Client: The target is a Bet v I/Major latex protein domain-containing protein from Mesangiospermae.

Target sequence: MSAPVTFTEEFSSSVPAPRLFKALIIDGDNLMPKIMPQAIKSVELIHGDGGPGSIKQMNFADGSPLKFVKHRIDALDKEKMTYSYSMVEGGELGNKIESISYEIKMEATPDGGCKGANVSKYLPKPGIVINEEEIKAGKEKATAVFKAVEAYLLANPETYA

Starting binder: MSEKELKKEFIKILKKLLREAKKLKKAGNKDKEKIKEALKEYYEELEELAKKANSYEYYSYVAEFLFFSDDIESAIKLVEKALKKLEE

Structure prediction before any mutation:
């Protein structure tokens, strides 16, 4: 019986937490293909209304071996600025990983910015050991998206205000 | 630096990144770490240039490379597309 492996990635930004949460989480489906058009072709709501239980499909640009990933929304709390979701098909699941779940929390800082954490839990398939190298790709993808959204917000101060 | 000078410098460093990425495609395991270190240095230079330009578009090109850093074939294609757009 495999046990989940948990990783925590802390982050911070000078962008106010409500702005960052709106852009990255609330409107991320529209924003990501706009600001990373050569990597992300589209993000589509394929089941539900965007609340818990909904399924979103991110389609990667042509030529990518990943093709797509499907995420289920597990929880969303706009007031607490928390968001949980799970990778349910495609993406990094492959032959070693049974499931991946994510929890994001953002908080306002006293100086008007944002601090937060992204907690990911990797459930290996039976008999498999997951090491840090195997989660590195997912970490780098999340960092890339975060940095792109942050840069967009800094360059466009009126958006998601 | 002027907007035109920042663009020229960004293109220059992006071409260096592309050259190193192509080396990584052919490298043996031992050589890959040195090439990855060079890629990281070019990535950081590109980020600084994007910041100086206050350009989310330049950040997008860098972020897209990082997004596919574990798939060097895709990463190379993305940089080639970015260069084509920048040099239009």
């Amino acid at each position: 019986m495999s046990a989940p492996v948990t990783f925590t990635e802390e982050f911070s930004s000078s962008v106010p937490a409500p702005r960052l949460f709106k852009a990255l989480i609330i409107d991320g489906d529209n924003l990501m293909p706009k600001i990373m058009p050569q990597a992300i072709k589209s993000v589509e709501l394929i089941h539900g209304d965007g609340g818990p239980g909904s399924i979103k499909q991110m389609n990667f640009a042509d030529g990518s071996p990943l093709k797509f990933v499907k995420h289920r929304i597990d929880a969303l709390d706009k007031e607490k600025m928390t968001y949980s979701y799970s990778m349910v098909e495609g993406g990094e699941l492959g032959n070693k990983i049974e499931s991946i779940s994510y929890e994001i929390k953002m908080e306002a800082t006293p100086d008007g910015g944002c601090k937060g954490a992204n907690v990911s839990k990797y459930l290996p398939k039976p008999g498999i050991v997951i090491n840090e190298e195997e989660i590195k790709a997912g970490k780098e993808k999340a960092t890339a998206v975060f940095k792109a959204v942050e840069a967009y917000l800094l360059a466009n101060p009126e958006t998601y205000a | 630096m002027s907007e035109k000078e920042l663009k020229k410098e960004f293109i220059k460093i992006l071409k260096k990144l592309l050259r190193e990425a192509k080396k990584l495609k052919k490298a043996g395991n031992k050589d890959k770490e040195k090439i990855k270190e060079a890629l990281k240095e070019y990535y950081e230079e590109l980020e600084e240039l994007a910041k100086k330009a206050n350009s989310y578009e330049y950040y997008s090109y860098v972020a897209e490379f990082l997004f596919f850093s574990d798939d060097i074939e895709s990463a190379i294609k993305l940089v080639e597309k970015a260069l084509k757009k920048l040099e239009e």

Consultant: All structures and binding outcomes here are predicted from modeled complexes, not measured.

Client: The first step is Y56E/S69E/D71Y. Y56, on the binder's helix 3, lies against target I35, A151, Y152 and A155. In the following loop, S69 hydrogen-bonds to target E140 and D71 touches target P65. Does the binder now bind more or less avidly?

Consultant: Less avidly, the predictions suggest, so the start remains the reference. E56 hydrogen-bonds to target N156 but keeps only Y152 of its old partners, while Y71 reaches target P65 and L66. Lost nonpolar cover and repulsion between E69 and target E140 may both contribute.

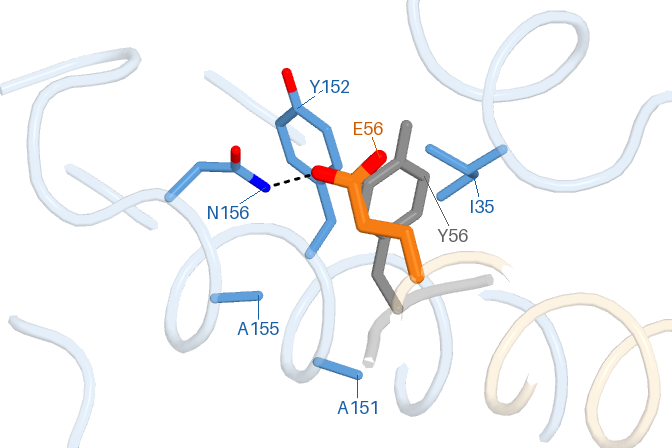
Y56E beside target I35, A151, Y152, A155 and N156, with the old side chain gray, the new orange and target residues blue. Each close-up shows one of several predicted models, with close polar atoms joined by dashes; the discussion ignores those that don't recur across predictions.

Client: Next is S69K/S74N/A82Q. On helix 4, S74 grazes target G63, S64 and P65, and A82 has no stable partner. Is this a better or a worse binder?

Consultant: Neither; predicted binding stays comparable, and the reference stands. N74 hydrogen-bonds to target G63's backbone, while K69 and Q82 only brush the target. Binder K40 gains a salt bridge as E47 loses one, so the changes may cancel.

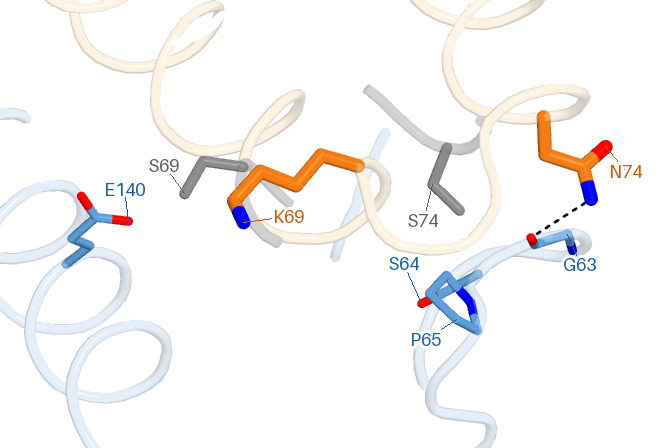
S74N/S69K with target G63, S64, P65 and E140.

Client: S60, on helix 3, hydrogen-bonds to target I35's backbone. Is the effect of S60M on affinity positive, negative or null?

Consultant: Positive, as modeled, and this becomes the reference. M60 gives up the hydrogen bond and nestles against target I35 and A148. A flexible nonpolar side chain probably fills this greasy patch better than serine.

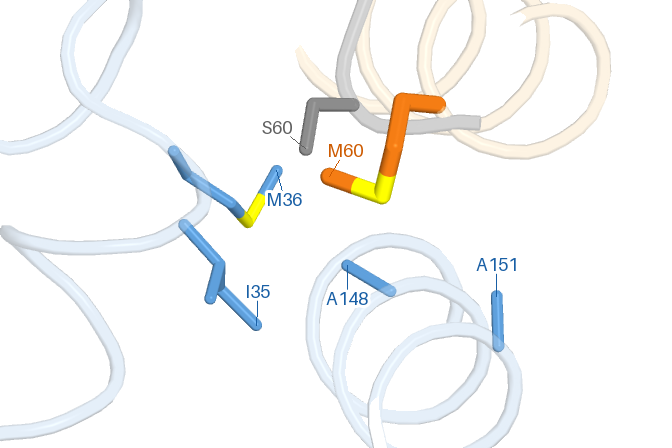
S60M with target I35, M36, A148 and A151.

Client: K40, on helix 2, has no lasting contact. On helix 3, Y59 touches target A151, and L66 meets target E140, T143 and A144. Does K40H/Y59M/L66M compromise recognition?

Consultant: No, predicted recognition is about the same, and the reference stays. H40 finds no partner, M59 keeps target A151, and M66 trades target E140 for K147. The methionines seem to supply similar nonpolar cover.

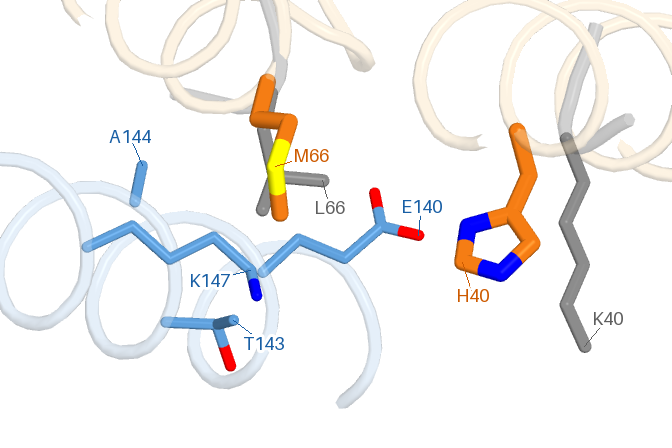
L66M/K40H with target E140, T143, A144 and K147.

Client: Y43, on helix 2, grazes target K147, and L78, on helix 4, touches target Q38. F67, on helix 3, sits among target M36, A39, F60, K141, A144 and V145. After Y43R/F67E/L78F, is binding more or less avid?

Consultant: Far less avid, in the prediction, and the binder docks differently. R43 pairs with target E133, and F78 has no steady partner. E67 bridges to target K141 but approaches the like-charged E92. Losing the ring from its hydrophobic pocket is a plausible cause, though three edits are confounded.

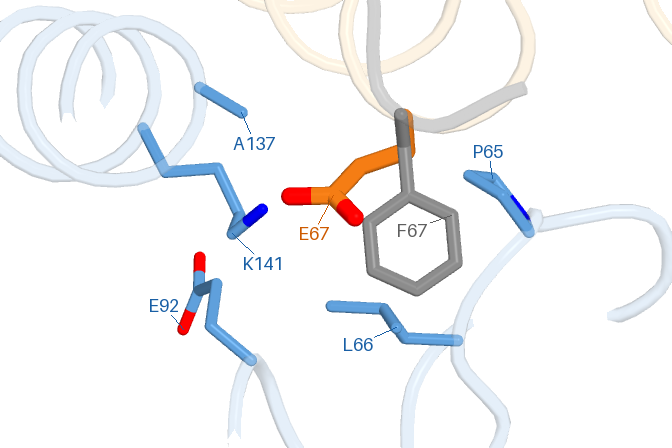
F67E with target P65, L66, E92, A137 and K141, the old binder superimposed on the new pose.

Client: Binder Y56 now covers target A151, Y152 and A155, while F68, ending helix 3, rests on target Q38 and A39. Does Y56W/F68S/D71F make a better or a worse binder?

Consultant: A much worse one, computationally. W56 meets target I35, Y152 and A155, and F71 keeps target P65, but S68 scarcely reaches anything. Removing that ring may matter, as may binder M60 and A63 both slipping off target A148.

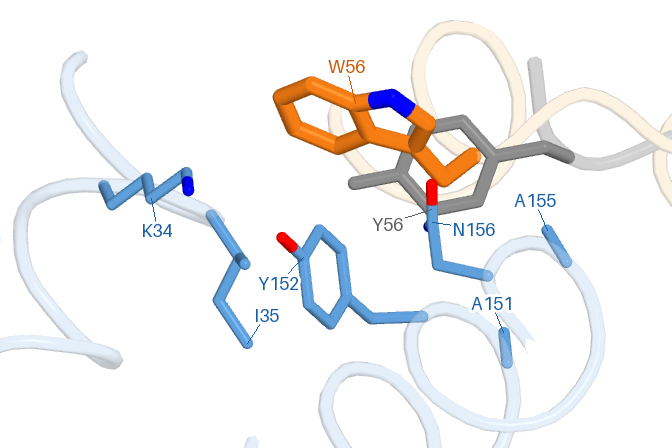
Y56W with target K34, I35, A151, Y152, A155 and N156.

Client: F67E/F68L/S74Q replaces both neighboring phenylalanines and the serine skimming target G63. Is the effect positive, negative or null?

Consultant: Negative for predicted affinity, with an altered pose. E67 again pairs with target K141 near E92, L68 moves to target P65, and Q74 has no regular contact. The salt bridge seems a poor exchange for aromatic packing.

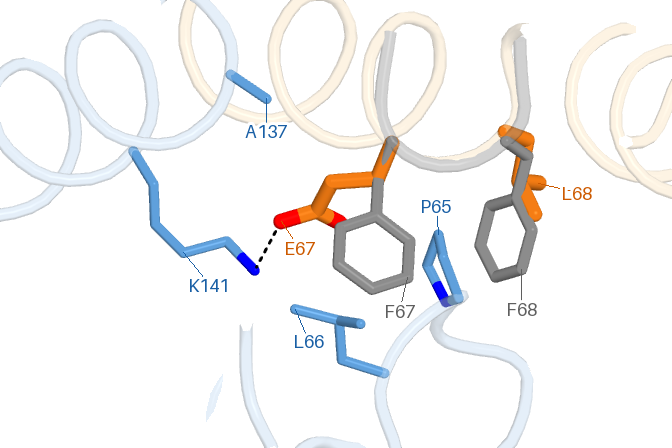
F67E/F68L with target P65, L66, A137 and K141, the old binder superimposed on the new pose.

Client: L66K/F68Y/L78I alters the binder's contacts with target E140, T143 and A144, and with Q38 and A39. Does it compromise recognition?

Consultant: Yes, severely, as predicted. The binder cannot be placed reliably, so its new contacts are unknown. Burying lysine's charge or tyrosine's hydroxyl could be costly, but that is conjecture.

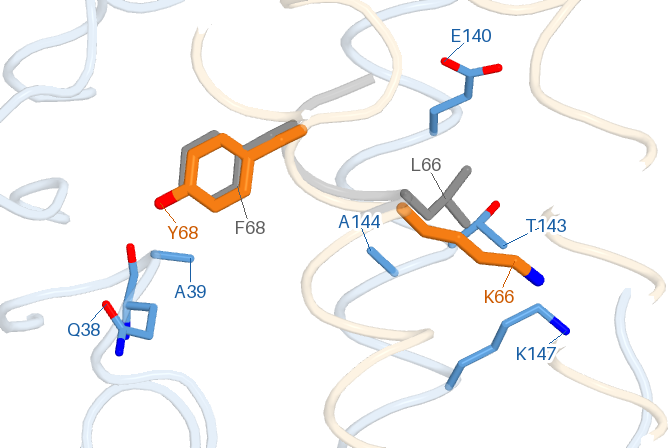
F68Y/L66K with target Q38, A39, E140, T143, A144 and K147, the variant superimposed on the earlier pose.

Client: Now K40H/Y59M/V62A. Binder Y59 touches target A151, while K40 and helix 3's V62 have no steady partner. More or less avid?

Consultant: More avid, the models indicate, making this the reference. M59 spans target K147 and A151, H40 brushes target E140, and A62 still has no partner. K40H/Y59M was neutral alongside L66M, so trimming V62 or keeping L66 may matter. The contacts don't settle which.

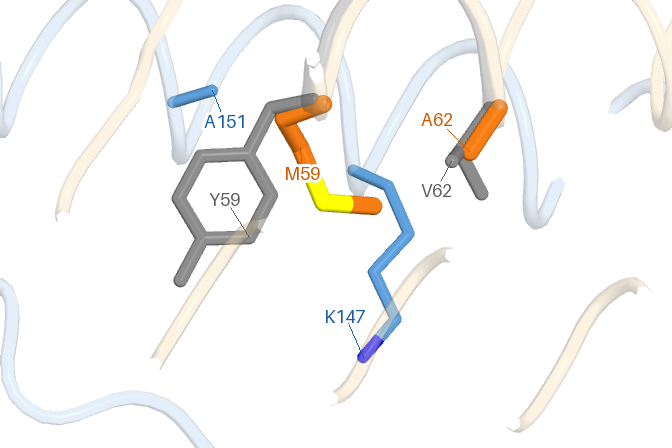
Y59M/V62A with target K147 and A151.

Client: K36, on helix 2, skims target E133. Binder Y56 still covers target A151, Y152 and A155, and L78 touches target Q38. Is K36R/Y56P/L78F better or worse?

Consultant: Worse in predicted binding, so the reference holds. R36 has no stable contact and F78 keeps target Q38. P56 exchanges target Y152 for L154, and binder E64 and F68 leave target Q38. Proline may shift how helix 3 is seated.

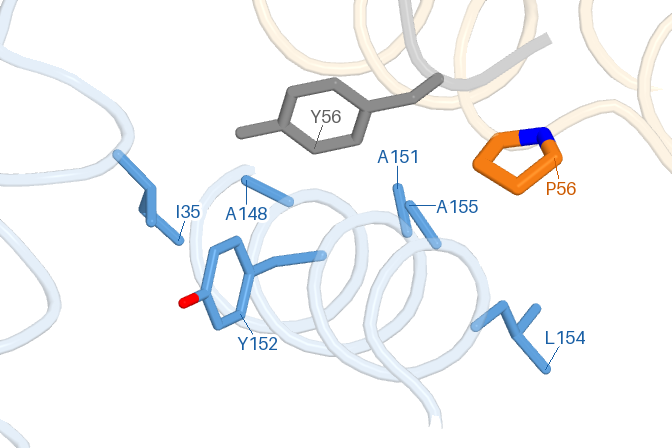
Y56P with target I35, A148, A151, Y152, L154 and A155.

Client: Take F67E alone, replacing the ring in the pocket around target M36, F60 and V145. Positive, negative or null?

Consultant: Strongly negative for computed affinity, and the pose changes. E67 bridges to target K141 and sits near target E92, abandoning the hydrophobic residues. This isolates the edit: the pocket apparently needs nonpolar bulk that a charged side chain cannot supply.

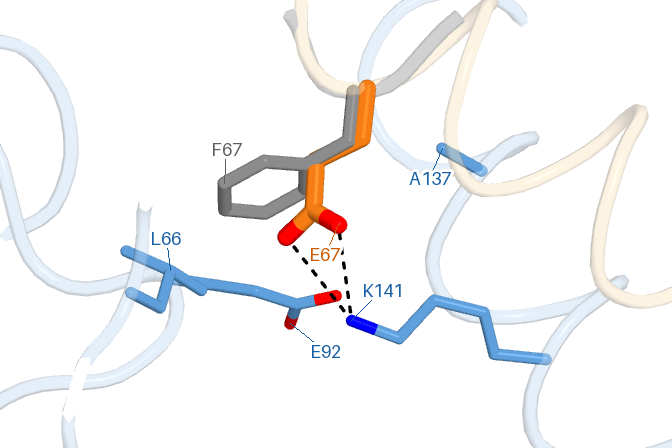
F67E with target L66, E92, A137 and K141, the old binder superimposed on the new pose.

Client: E33, on helix 2, lies near the like-charged target E133, and E64, on helix 3, touches target Q38. Does E33L/E64I/L66M compromise recognition?

Consultant: Yes, predicted recognition suffers badly. L33 removes the charge pairing, I64 meets target M36 and Q38, and M66 keeps leucine's partners. These contacts don't explain such a large drop.

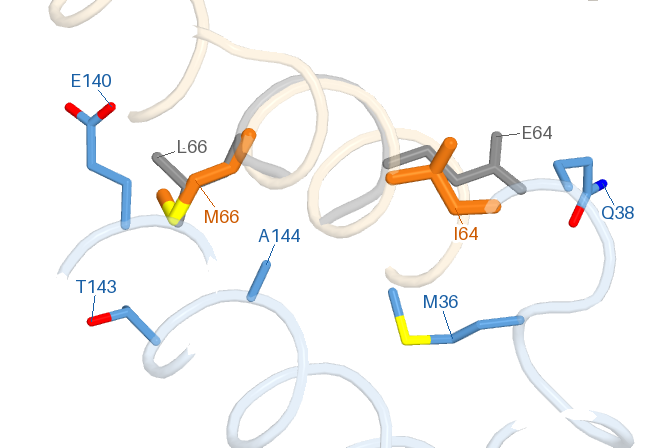
L66M/E64I with target M36, Q38, E140, T143 and A144.

Client: E33L/L66M/D71Q repeats two of those edits and changes the loop aspartate against target P65. More or less avid?

Consultant: Less avid than the reference, by prediction. L33 and M66 behave as before and Q71 keeps target P65, but binder E64 loses target Q38. The previous step fell further, suggesting E64I costs more than D71Q, perhaps because that edge suits a polar residue.

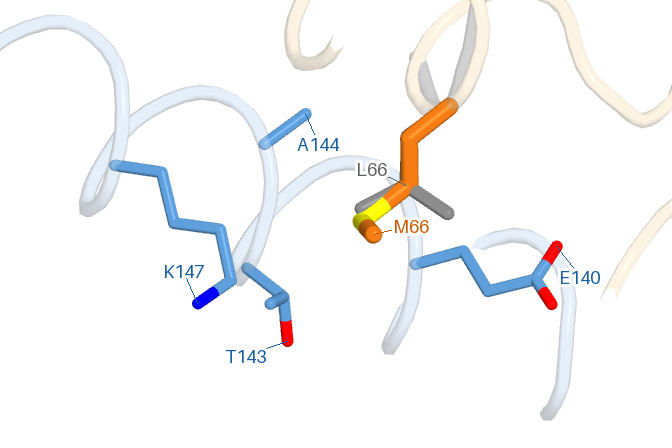
L66M with target E140, T143, A144 and K147.

Client: Y56P/L66M/S74L changes the tyrosine by target Y152, the leucine by target A144 and the serine by target G63. Better or worse?

Consultant: Far worse, as modeled. P56 touches only target L154 and A155, M66 shifts toward target K147, and L74 has no partner. Binder M60 loses target I35 and F67 loses target F60, so helix 3 again appears to slip.

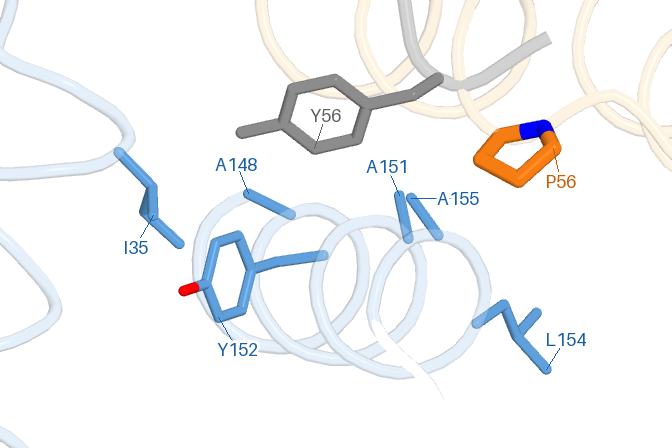
Y56P with target I35, A148, A151, Y152, L154 and A155.

Client: Binder D70, in the loop, touches target A137 and forms a salt bridge with target K141. Is the effect of E33Q/L66A/D70E positive, negative or null?

Consultant: Negative for expected affinity. Q33 has no steady contact, and A66 only grazes target E140 and A144. The longer E70 pairs with target K136 instead, close to the acidic E133. Thinner packing and the displaced bridge could both contribute.

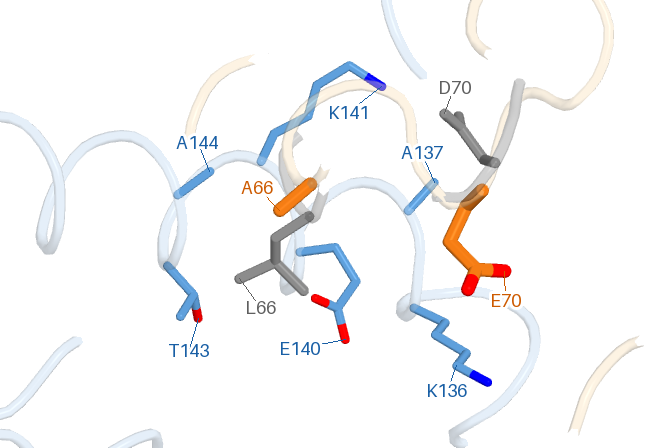
D70E/L66A with target K136, A137, E140, K141, T143 and A144.

Client: Binder M59 covers target K147 and A151, M60 meets target I35 and A148, and S69 hydrogen-bonds to target E140. Does M59S/M60F/S69Y compromise recognition?

Consultant: Yes, greatly, in the prediction. F60 adds target Y152, but S59 and Y69 hardly reach their partners, and binder E47 loses its bridge to target K147. Lost packing at 59 or crowding at 60 may be responsible.

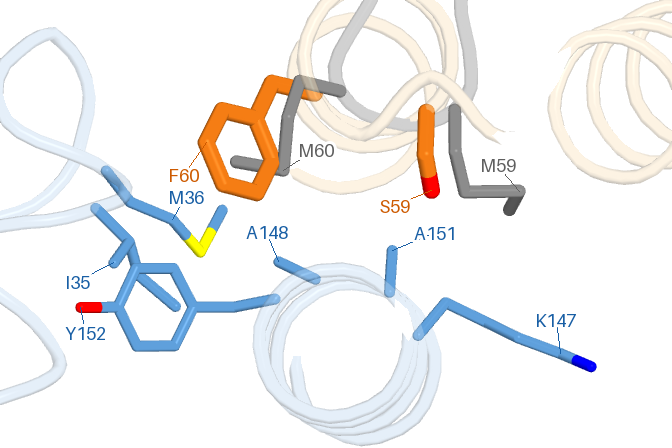
M60F/M59S with target I35, M36, K147, A148, A151 and Y152.

Client: Which design is best overall?

Consultant: The one carrying S60M and K40H/Y59M/V62A. It is predicted to bind far better than the start, with a confidently modeled interface.

Final binder: MSEKELKKEFIKILKKLLREAKKLKKAGNKDKEKIKEALHEYYEELEELAKKANSYEYMMYAAEFLFFSDDIESAIKLVEKALKKLEE

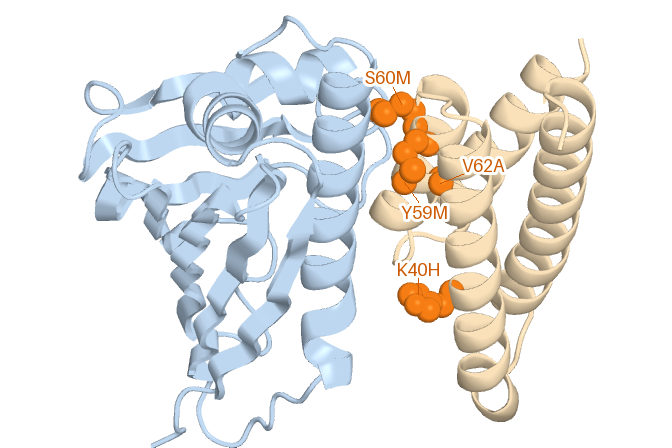
The final complex, with the target pale blue, the binder pale orange and side chains differing from the start as orange spheres.

Client: What does this target want from a binder?

Consultant: The predictions favor a largely nonpolar face on helix 3. Single edits support phenylalanine at binder position 67, in the pocket around target M36, F60 and V145, and methionine at 60, against target I35 and A148.

Less directly, they favor aromatic Y56 and F68 and medium-sized nonpolar residues at 59 and 66. Around the rim, the best design keeps binder E47 paired with target K147, D70 with K141, S69 with E140, and E64 against Q38.

They disfavor glutamate at 67 most clearly. Proline at 56, isoleucine at 64, and small residues at 59, 66 or 68 also look risky, although each appears only alongside other edits.